The helical site considered here, on Arabidopsis thaliana ovarian tumor domain-containing deubiquitinating enzyme 3, mixes acidic, basic and hydrophobic side chains. A binder has to cover the greasy patches without stranding nearby charges away from water. A script tried mutations in a 118-residue nanobody, each time starting from the best design so far, the parent. No experiments were involved: all structures and binding effects were computed.

Target: MELKSSSNNNILEQLRNGFARFELVSSPTASVSDSISSTSLPASFISTTKGNSYVFFARINSSMNRSPAAKKVEKYAVDRVKGDGRCLFRALVKGMAFNKGITLNPQRERDDADELRMAVKEVICNDPKEREKYKEALVAITVDESLKRFCQRIGRHDFWGGESELLVLSKLCKQPIIVYIPEHEHGRGGGYGPGFIPIQEYGSEFRGGWGKGKTNKNVVRLLYSGRNHYDLLR

Starting nanobody: EVQLVESGGGVVQPGRSLRLSCAASGFTISTFRMHWVRQAPGKGLEWIGNIYLSGSLNYNPSLKSLVTISRDDSTNTLYLQMNSLRAEDTAIYYCARLRIYVEDLDYWGKGTLVTVSS

Predicted structure:
Amino acid sequence: MELKSSSNNNILEQLRNGFARFELVSSPTASVSDSISSTSLPASFISTTKGNSYVFFARINSSMNRSPAAKKVEKYAVDRVKGDGRCLFRALVKGMAFNKGITLNPQRERDDADELRMAVKEVICNDPKEREKYKEALVAITVDESLKRFCQRIGRHDFWGGESELLVLSKLCKQPIIVYIPEHEHGRGGGYGPGFIPIQEYGSEFRGGWGKGKTNKNVVRLLYSGRNHYDLLR
Amino acid sequence: EVQLVESGGGVVQPGRSLRLSCAASGFTISTFRMHWVRQAPGKGLEWIGNIYLSGSLNYNPSLKSLVTISRDDSTNTLYLQMNSLRAEDTAIYYCARLRIYVEDLDYWGKGTLVTVSS
Repeated sequence: MELKSSSNNNILEQLRNGFARFELVSSPTASVSDSISSTSLPASFISTTKGNSYVFFARINSSMNRSPAAKKVEKYAVDRVKGDGRCLFRALVKGMAFNKGITLNPQRERDDADELRMAVKEVICNDPKEREKYKEALVAITVDESLKRFCQRIGRHDFWGGESELLVLSKLCKQPIIVYIPEHEHGRGGGYGPGFIPIQEYGSEFRGGWGKGKTNKNVVRLLYSGRNHYDLLR
Repeated sequence: EVQLVESGGGVVQPGRSLRLSCAASGFTISTFRMHWVRQAPGKGLEWIGNIYLSGSLNYNPSLKSLVTISRDDSTNTLYLQMNSLRAEDTAIYYCARLRIYVEDLDYWGKGTLVTVSS
């Protein structure tokens, strides 16, 4: 039983998350093998079009199985993030950190959020080969603007993220994400209960249920409210 | 294409100081966390420290008094200043870009050798 490889993976993960109190056996070889193995999925199709997404701009046509059917109201605690242009990235980072048992201080939350934004910019804007892995995101971007204009905007700290960023980040981070709205923002004539209604899922292929019988415990749930703000649901 | 190239290594006498450089290309160095890591002969990797996008610094507590990390955004270069060098600081020194919460696309330089010897 070689503990070295499992120890190296844990150490590399801590370095990626900004911790460093340990030694690694070998970095160049260890970092290559696991990271690359399954990034080339043709999710191009599909999972993003499941959503009924009046919440986001222009649509990949809604494949909405959910709009006319009653949506199930779910209950969660709200973990609020600062309502600035980073809020989508803040909420996602906070949720992913929480899933790893990490609590982020405010400065690190901001830094990690900005790094996720720059990762989106890098894979969409800087390398045509990488961009091709994110065809659904490109469709979402280019419905109302050119890729060039998007790339001028995405790097700004006050750019409010949306569906195209979630399409990219769910694949890039291998992270299932579900977006919710408050109950009262869904119904006409208003359910004013304290619940939440799921409106879109990203990265469902990354749920841990494929061979392990996992539940949804590693999903990040985001609350979209007020047409522009994201918080974390726990 | 992302590349990292370390330089500034060499043979240095104990007690002296040395500054290593890491030139980055293919990305803007201030938009990701950057790390310094070293490997002494016959040992595993040892993390030295990192610099966040904001400029915030974190160091390995056992090395904190000996090292300073800095970054020059105008030249897209990461630096490691090492002071009061000892024979035990002999190692290959690497810079690395590791993405937050991403399992792939890590980038490492080939390293630069520092030998501390009389």

Numbering is sequential along each chain, and residues belong to the nanobody unless marked as the target's.

## Step 1: R99P/Y101A

In CDR3, R99 formed a salt bridge with target E122, while Y101 lay against target N17, V93, M96, A97 and K100. R99P/Y101A was predicted to improve binding and became the parent. P99 met target E115, A101 kept target M96, and R33 gained a backbone hydrogen bond with target E115. The smaller side chains may have let the nanobody settle into its shifted pose, though neither mutation was tested alone.

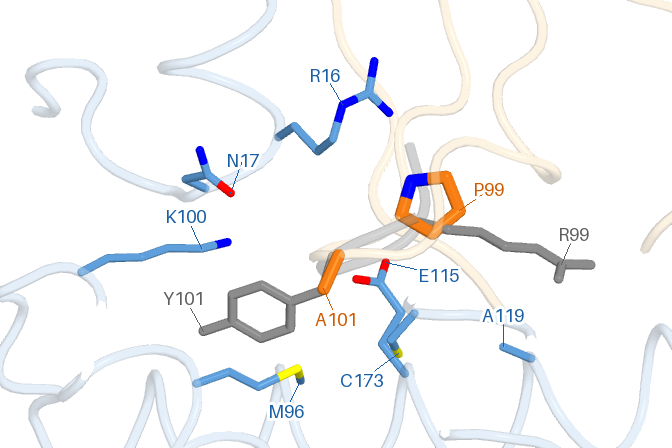
R99P/Y101A near target M96, K100 and E115, with old side chains gray, new ones orange and target residues blue. Dashes in these pictures mark polar contacts in a single prediction; the discussion ignores those that don't recur across predictions.

## Step 2: F32N

F32N replaced a CDR1 ring that covered target E115, M118, A119 and E122. It was predicted to weaken binding, so F32 stayed. N32 only grazed target E122, the pose moved, and R33 lost its new hydrogen bond. A small amide probably could not cover this partly nonpolar surface.

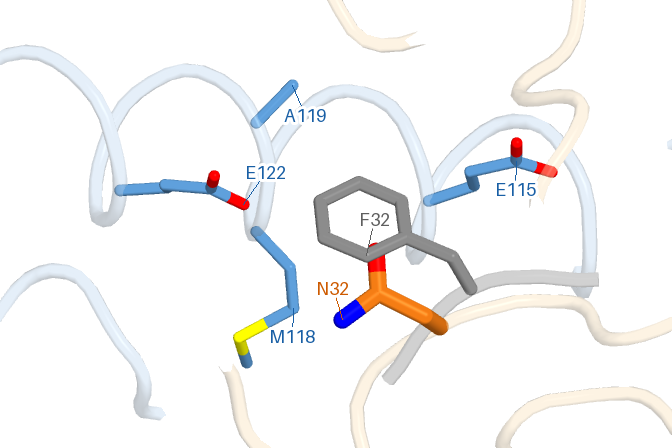
F32N beside target E115, M118, A119 and E122.

## Step 3: P99V/I100V

In CDR3, P99 touched target E115, and I100 contacted target N17, D112, E115 and L116. P99V/I100V was predicted to strengthen binding and was carried forward. The valines kept these contacts except target N17, and the backbone hydrogen bond from position 100 to target E115 survived. Such similar contacts did not explain the gain.

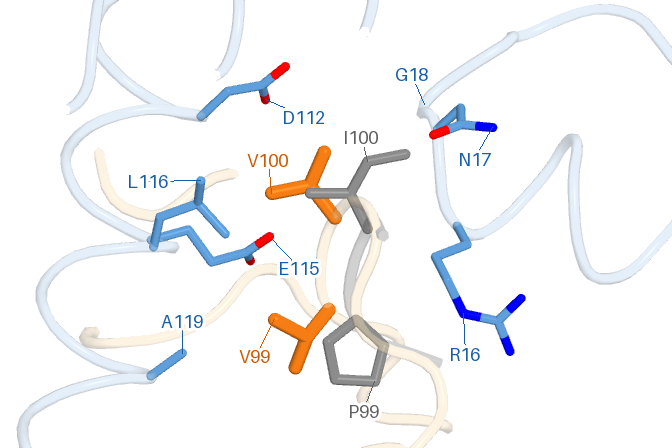
P99V/I100V near target N17, D112, E115 and L116.

## Step 4: F27H

F27, in CDR1, only brushed target E122. Changing it to histidine was predicted to impair binding, and the parent stood. H27 had no lasting target contact, and Y52 lost its hydrogen bond to target R108. The phenylalanine may have mattered indirectly, by supporting the loop's shape.

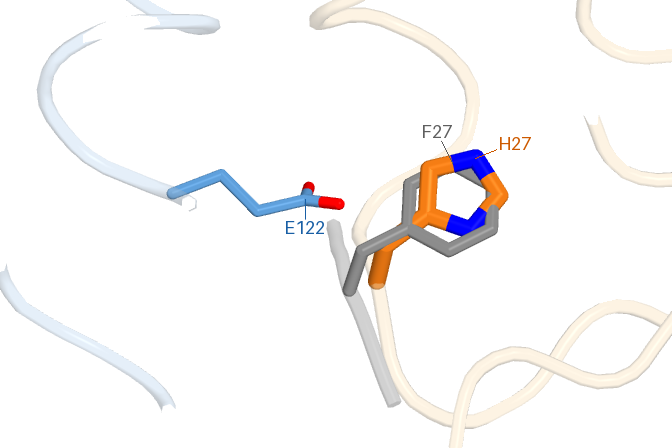
F27H with target E122.

## Step 5: D104L/L105N

This CDR3 pair replaced D104, salt-bridged to target K174, and L105, which rested on target A119 and V123. It was predicted to weaken binding and was dropped. L104 merely skimmed target K174, as N105 did target E122, V123 and L172. Losing the charge pair, the hydrophobic contact or both could account for this.

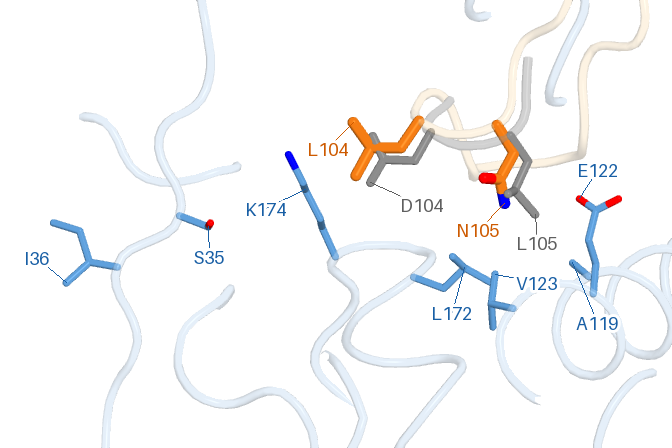
D104L/L105N near target A119, V123 and K174.

## Step 6: V99E/D106W

Also in CDR3, V99 leaned on target E115 and D106 paired with target R16. V99E/D106W was predicted to impair binding severely and was discarded. The complex could not be modelled reliably, leaving no contacts to interpret. Placing an acid beside target E115 and removing a salt bridge were both plausible causes.

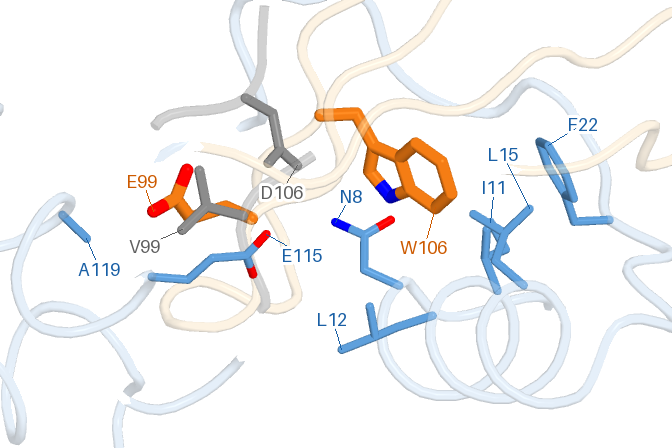
V99E/D106W with target L12, L15, F22 and E115.

## Step 7: Y59L

Y59, in CDR2, made glancing contact with target A20. Y59L was predicted to leave binding about the same and was not kept. In a shifted pose, L59 met target V25 and L57 hydrogen-bonded to target S26, but D104 lost its bridge to target K174. Gains and losses may have cancelled.

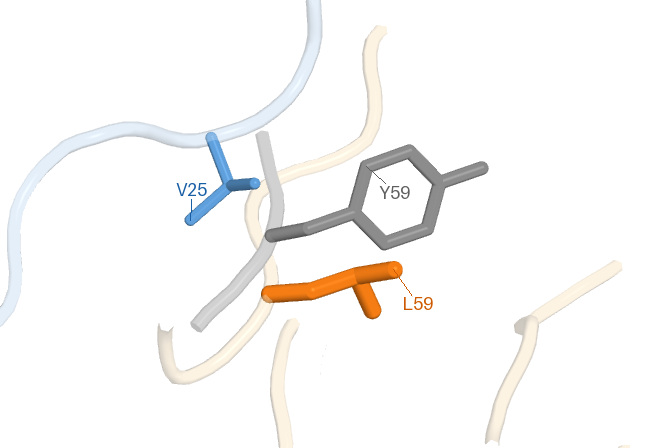
Y59L beside target V25.

## Step 8: Y52D

The CDR2 residue Y52 lay against target R108 and D111, hydrogen-bonding to the arginine. Y52D was predicted to improve binding and entered the parent. D52 sat near the like-charged target D111, so its own contacts did not explain the result. R33 now touched target R108, another like-charge pairing; the aspartate may have tempered the repulsion between those arginines.

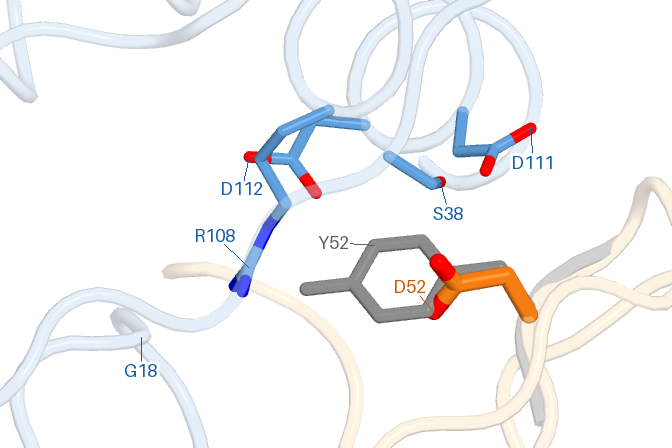
Y52D near target R108, D111 and D112.

## Step 9: E103G

E103G removed a CDR3 side chain that touched target R16 but sat near the acidic target E13. Predicted binding hardly changed, and the parent remained. G103 kept only faint contact with target R16. Relief from repulsion perhaps offset the lost contact.

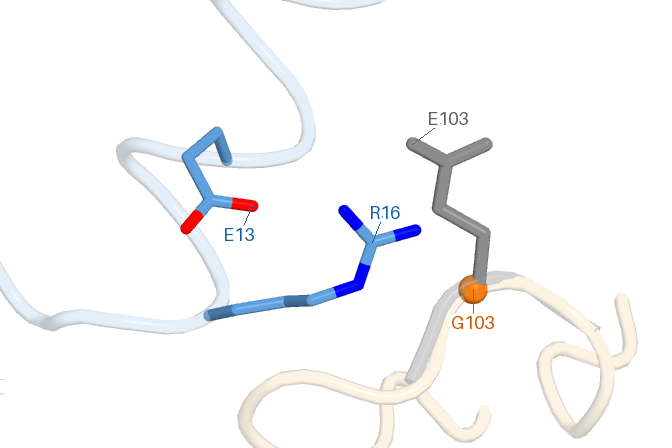
E103G with target E13 and R16.

## Step 10: V99L/I100V reversed to I

V99L/V100I enlarged two CDR3 valines: both touched target E115, and V100 also reached target D112 and L116. The pair was predicted to weaken binding, so the valines stayed. L99 still met target E115; I100 kept the backbone hydrogen bond but rested only on target D112. The extra bulk probably fitted less snugly.

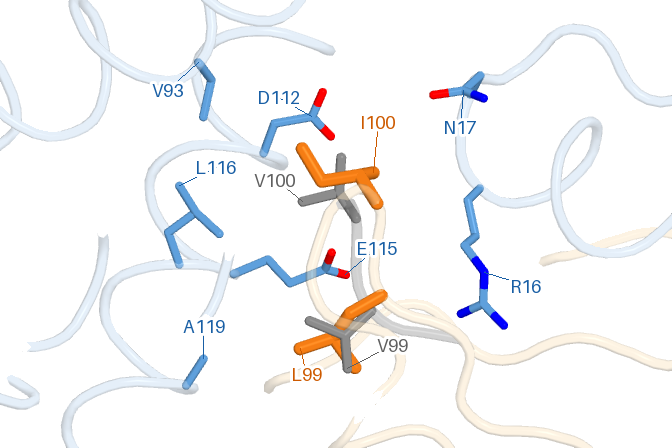
V99L/V100I near target D112, E115 and L116.

## Step 11: N58D/V100P

N58, in CDR2, had no stable target partner, whereas V100 hydrogen-bonded through its backbone to target E115. N58D/V100P was predicted to impair binding and was set aside. D58 gained a salt bridge to target R21, but the pose shifted and P100 lost both the hydrogen bond and contact with target L116. Proline lacks a backbone NH, a likely cost, although the two effects were not separated.

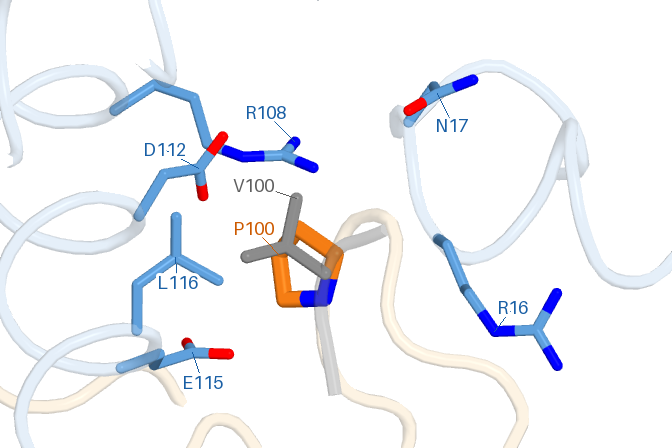
V100P beside target D112, E115 and L116.

## Step 12: R33V/E103D

R33, in CDR1, formed salt bridges with target D112 and E115, while E103 touched target R16. R33V/E103D was predicted to weaken binding greatly and was rejected. No dependable pose emerged. Since position 103 had tolerated glycine, losing the arginine was the likelier cause.

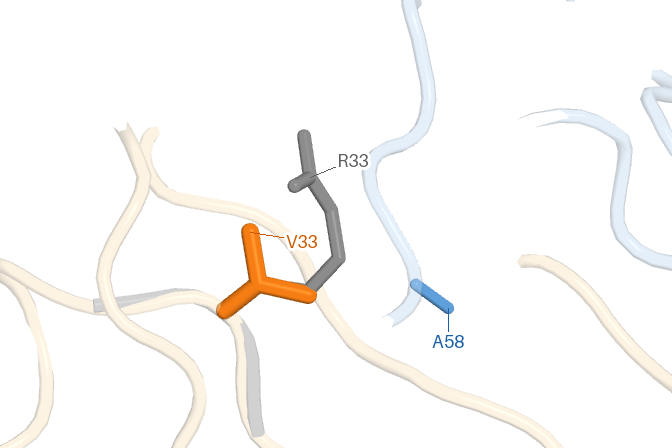
R33V with target A58, the old binder laid onto the new pose.

## Step 13: S54N

S54, in CDR2, hydrogen-bonded to target Q107. With S54N, predicted binding stayed much the same, and serine was retained. N54 touched and hydrogen-bonded to target D111 instead, apparently an even exchange of polar partners.

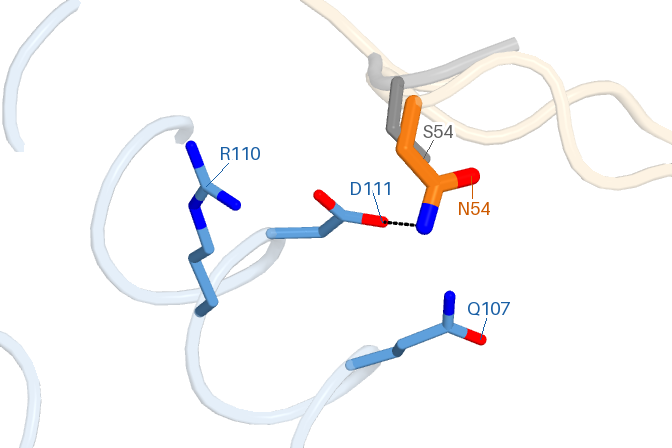
S54N near target Q107, R110 and D111.

## Step 14: T31N/D52Y

T31, in CDR1, rested on target M118, and D52 lay near target D111. T31N/D52Y was predicted to have little effect on binding, leaving the parent in place. N31 still met target M118, and Y52 recovered its earlier contacts. Given step 8, N31 may have offset a cost of the tyrosine, but the contacts did not show how.

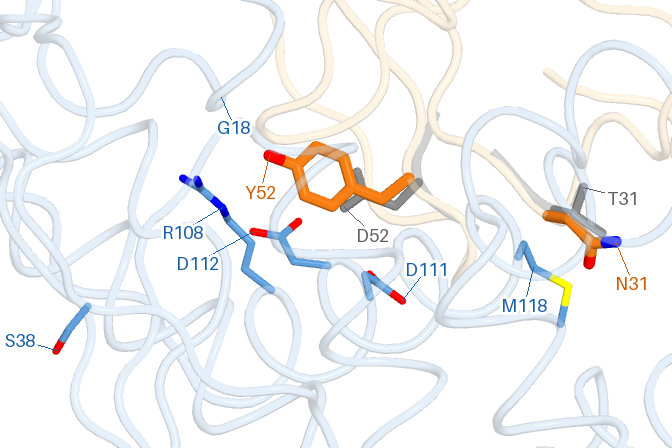
T31N/D52Y with target R108, D111 and M118.

## Step 15: S54R/V102W

S54R/V102W enlarged the CDR2 serine bonded to target Q107 and a CDR3 valine touching target L172. It was predicted to impair binding sharply and was dropped. R54 bridged to target D111 and D114 but approached the positive target R110. W102 spread over target L116, A119, L169, L172 and C173, while L53 lost target D111 and D114. Crowding or repulsion may have outweighed the added contacts.

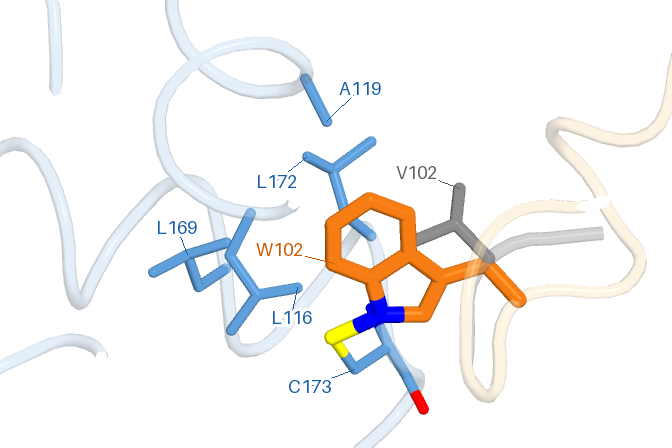
V102W among target L116, A119, L169, L172 and C173.

## Step 16: R97K

R97, at the base of CDR3, formed a salt bridge with target E122. R97K was predicted to weaken binding, so arginine stayed. K97 kept the bridge, while A101 lost contact with target C173. Arginine's reach and broad charged group may have mattered beyond charge alone.

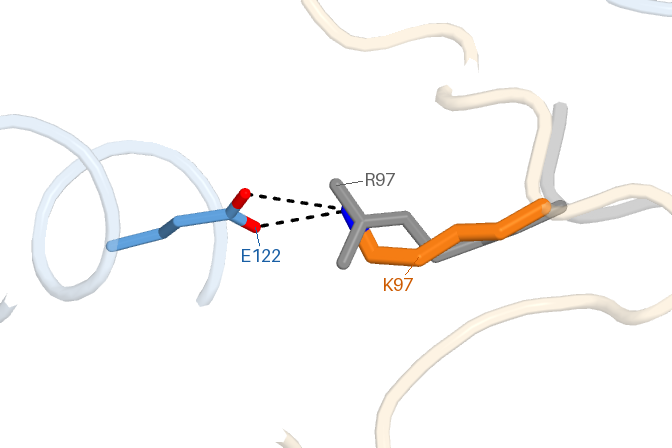
R97K beside target E122.

## What the predictions favored

The best design came from step 8 and carried Y52D/R99V/I100V/Y101A. Together these mutations were predicted to strengthen binding greatly over the start, with a confidently modelled interface.

Final nanobody: EVQLVESGGGVVQPGRSLRLSCAASGFTISTFRMHWVRQAPGKGLEWIGNIDLSGSLNYNPSLKSLVTISRDDSTNTLYLQMNSLRAEDTAIYYCARLVVAVEDLDYWGKGTLVTVSS

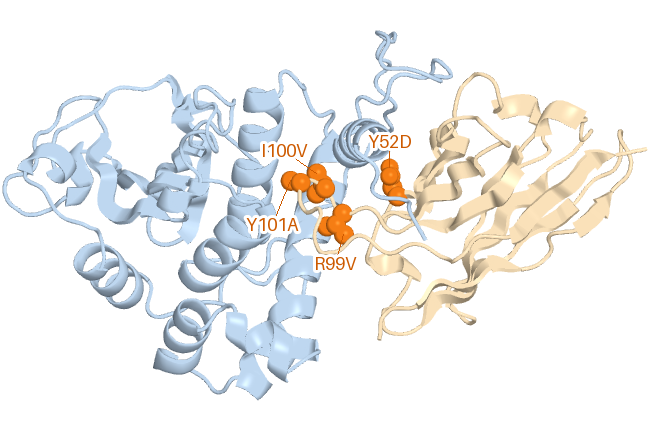
The final complex, with the target pale blue, the binder pale orange and side chains that differ from the start as orange spheres.

The predictions favored arginines facing the target's acidic helix: R33 at target D112 and E115, and R97 at target E122. They favored aromatic F32 over target M118 and A119, and compact V99, V100 and A101, with the backbone at 100 free to bond to target E115. Hydrophobic L105 and acidic D106, facing target V123 and R16 respectively, appeared useful, though like R33 they were changed only in pairs. Aspartate was preferred at 52 when tested alone, while 54, 59 and 103 each tolerated a substitution.

The predictions argued against polar replacements at 27 and 32 and lysine at 97. Less certainly, because these came in pairs, they disfavored charge at 99, proline at 100, and extra bulk at 54 or across 99 to 102.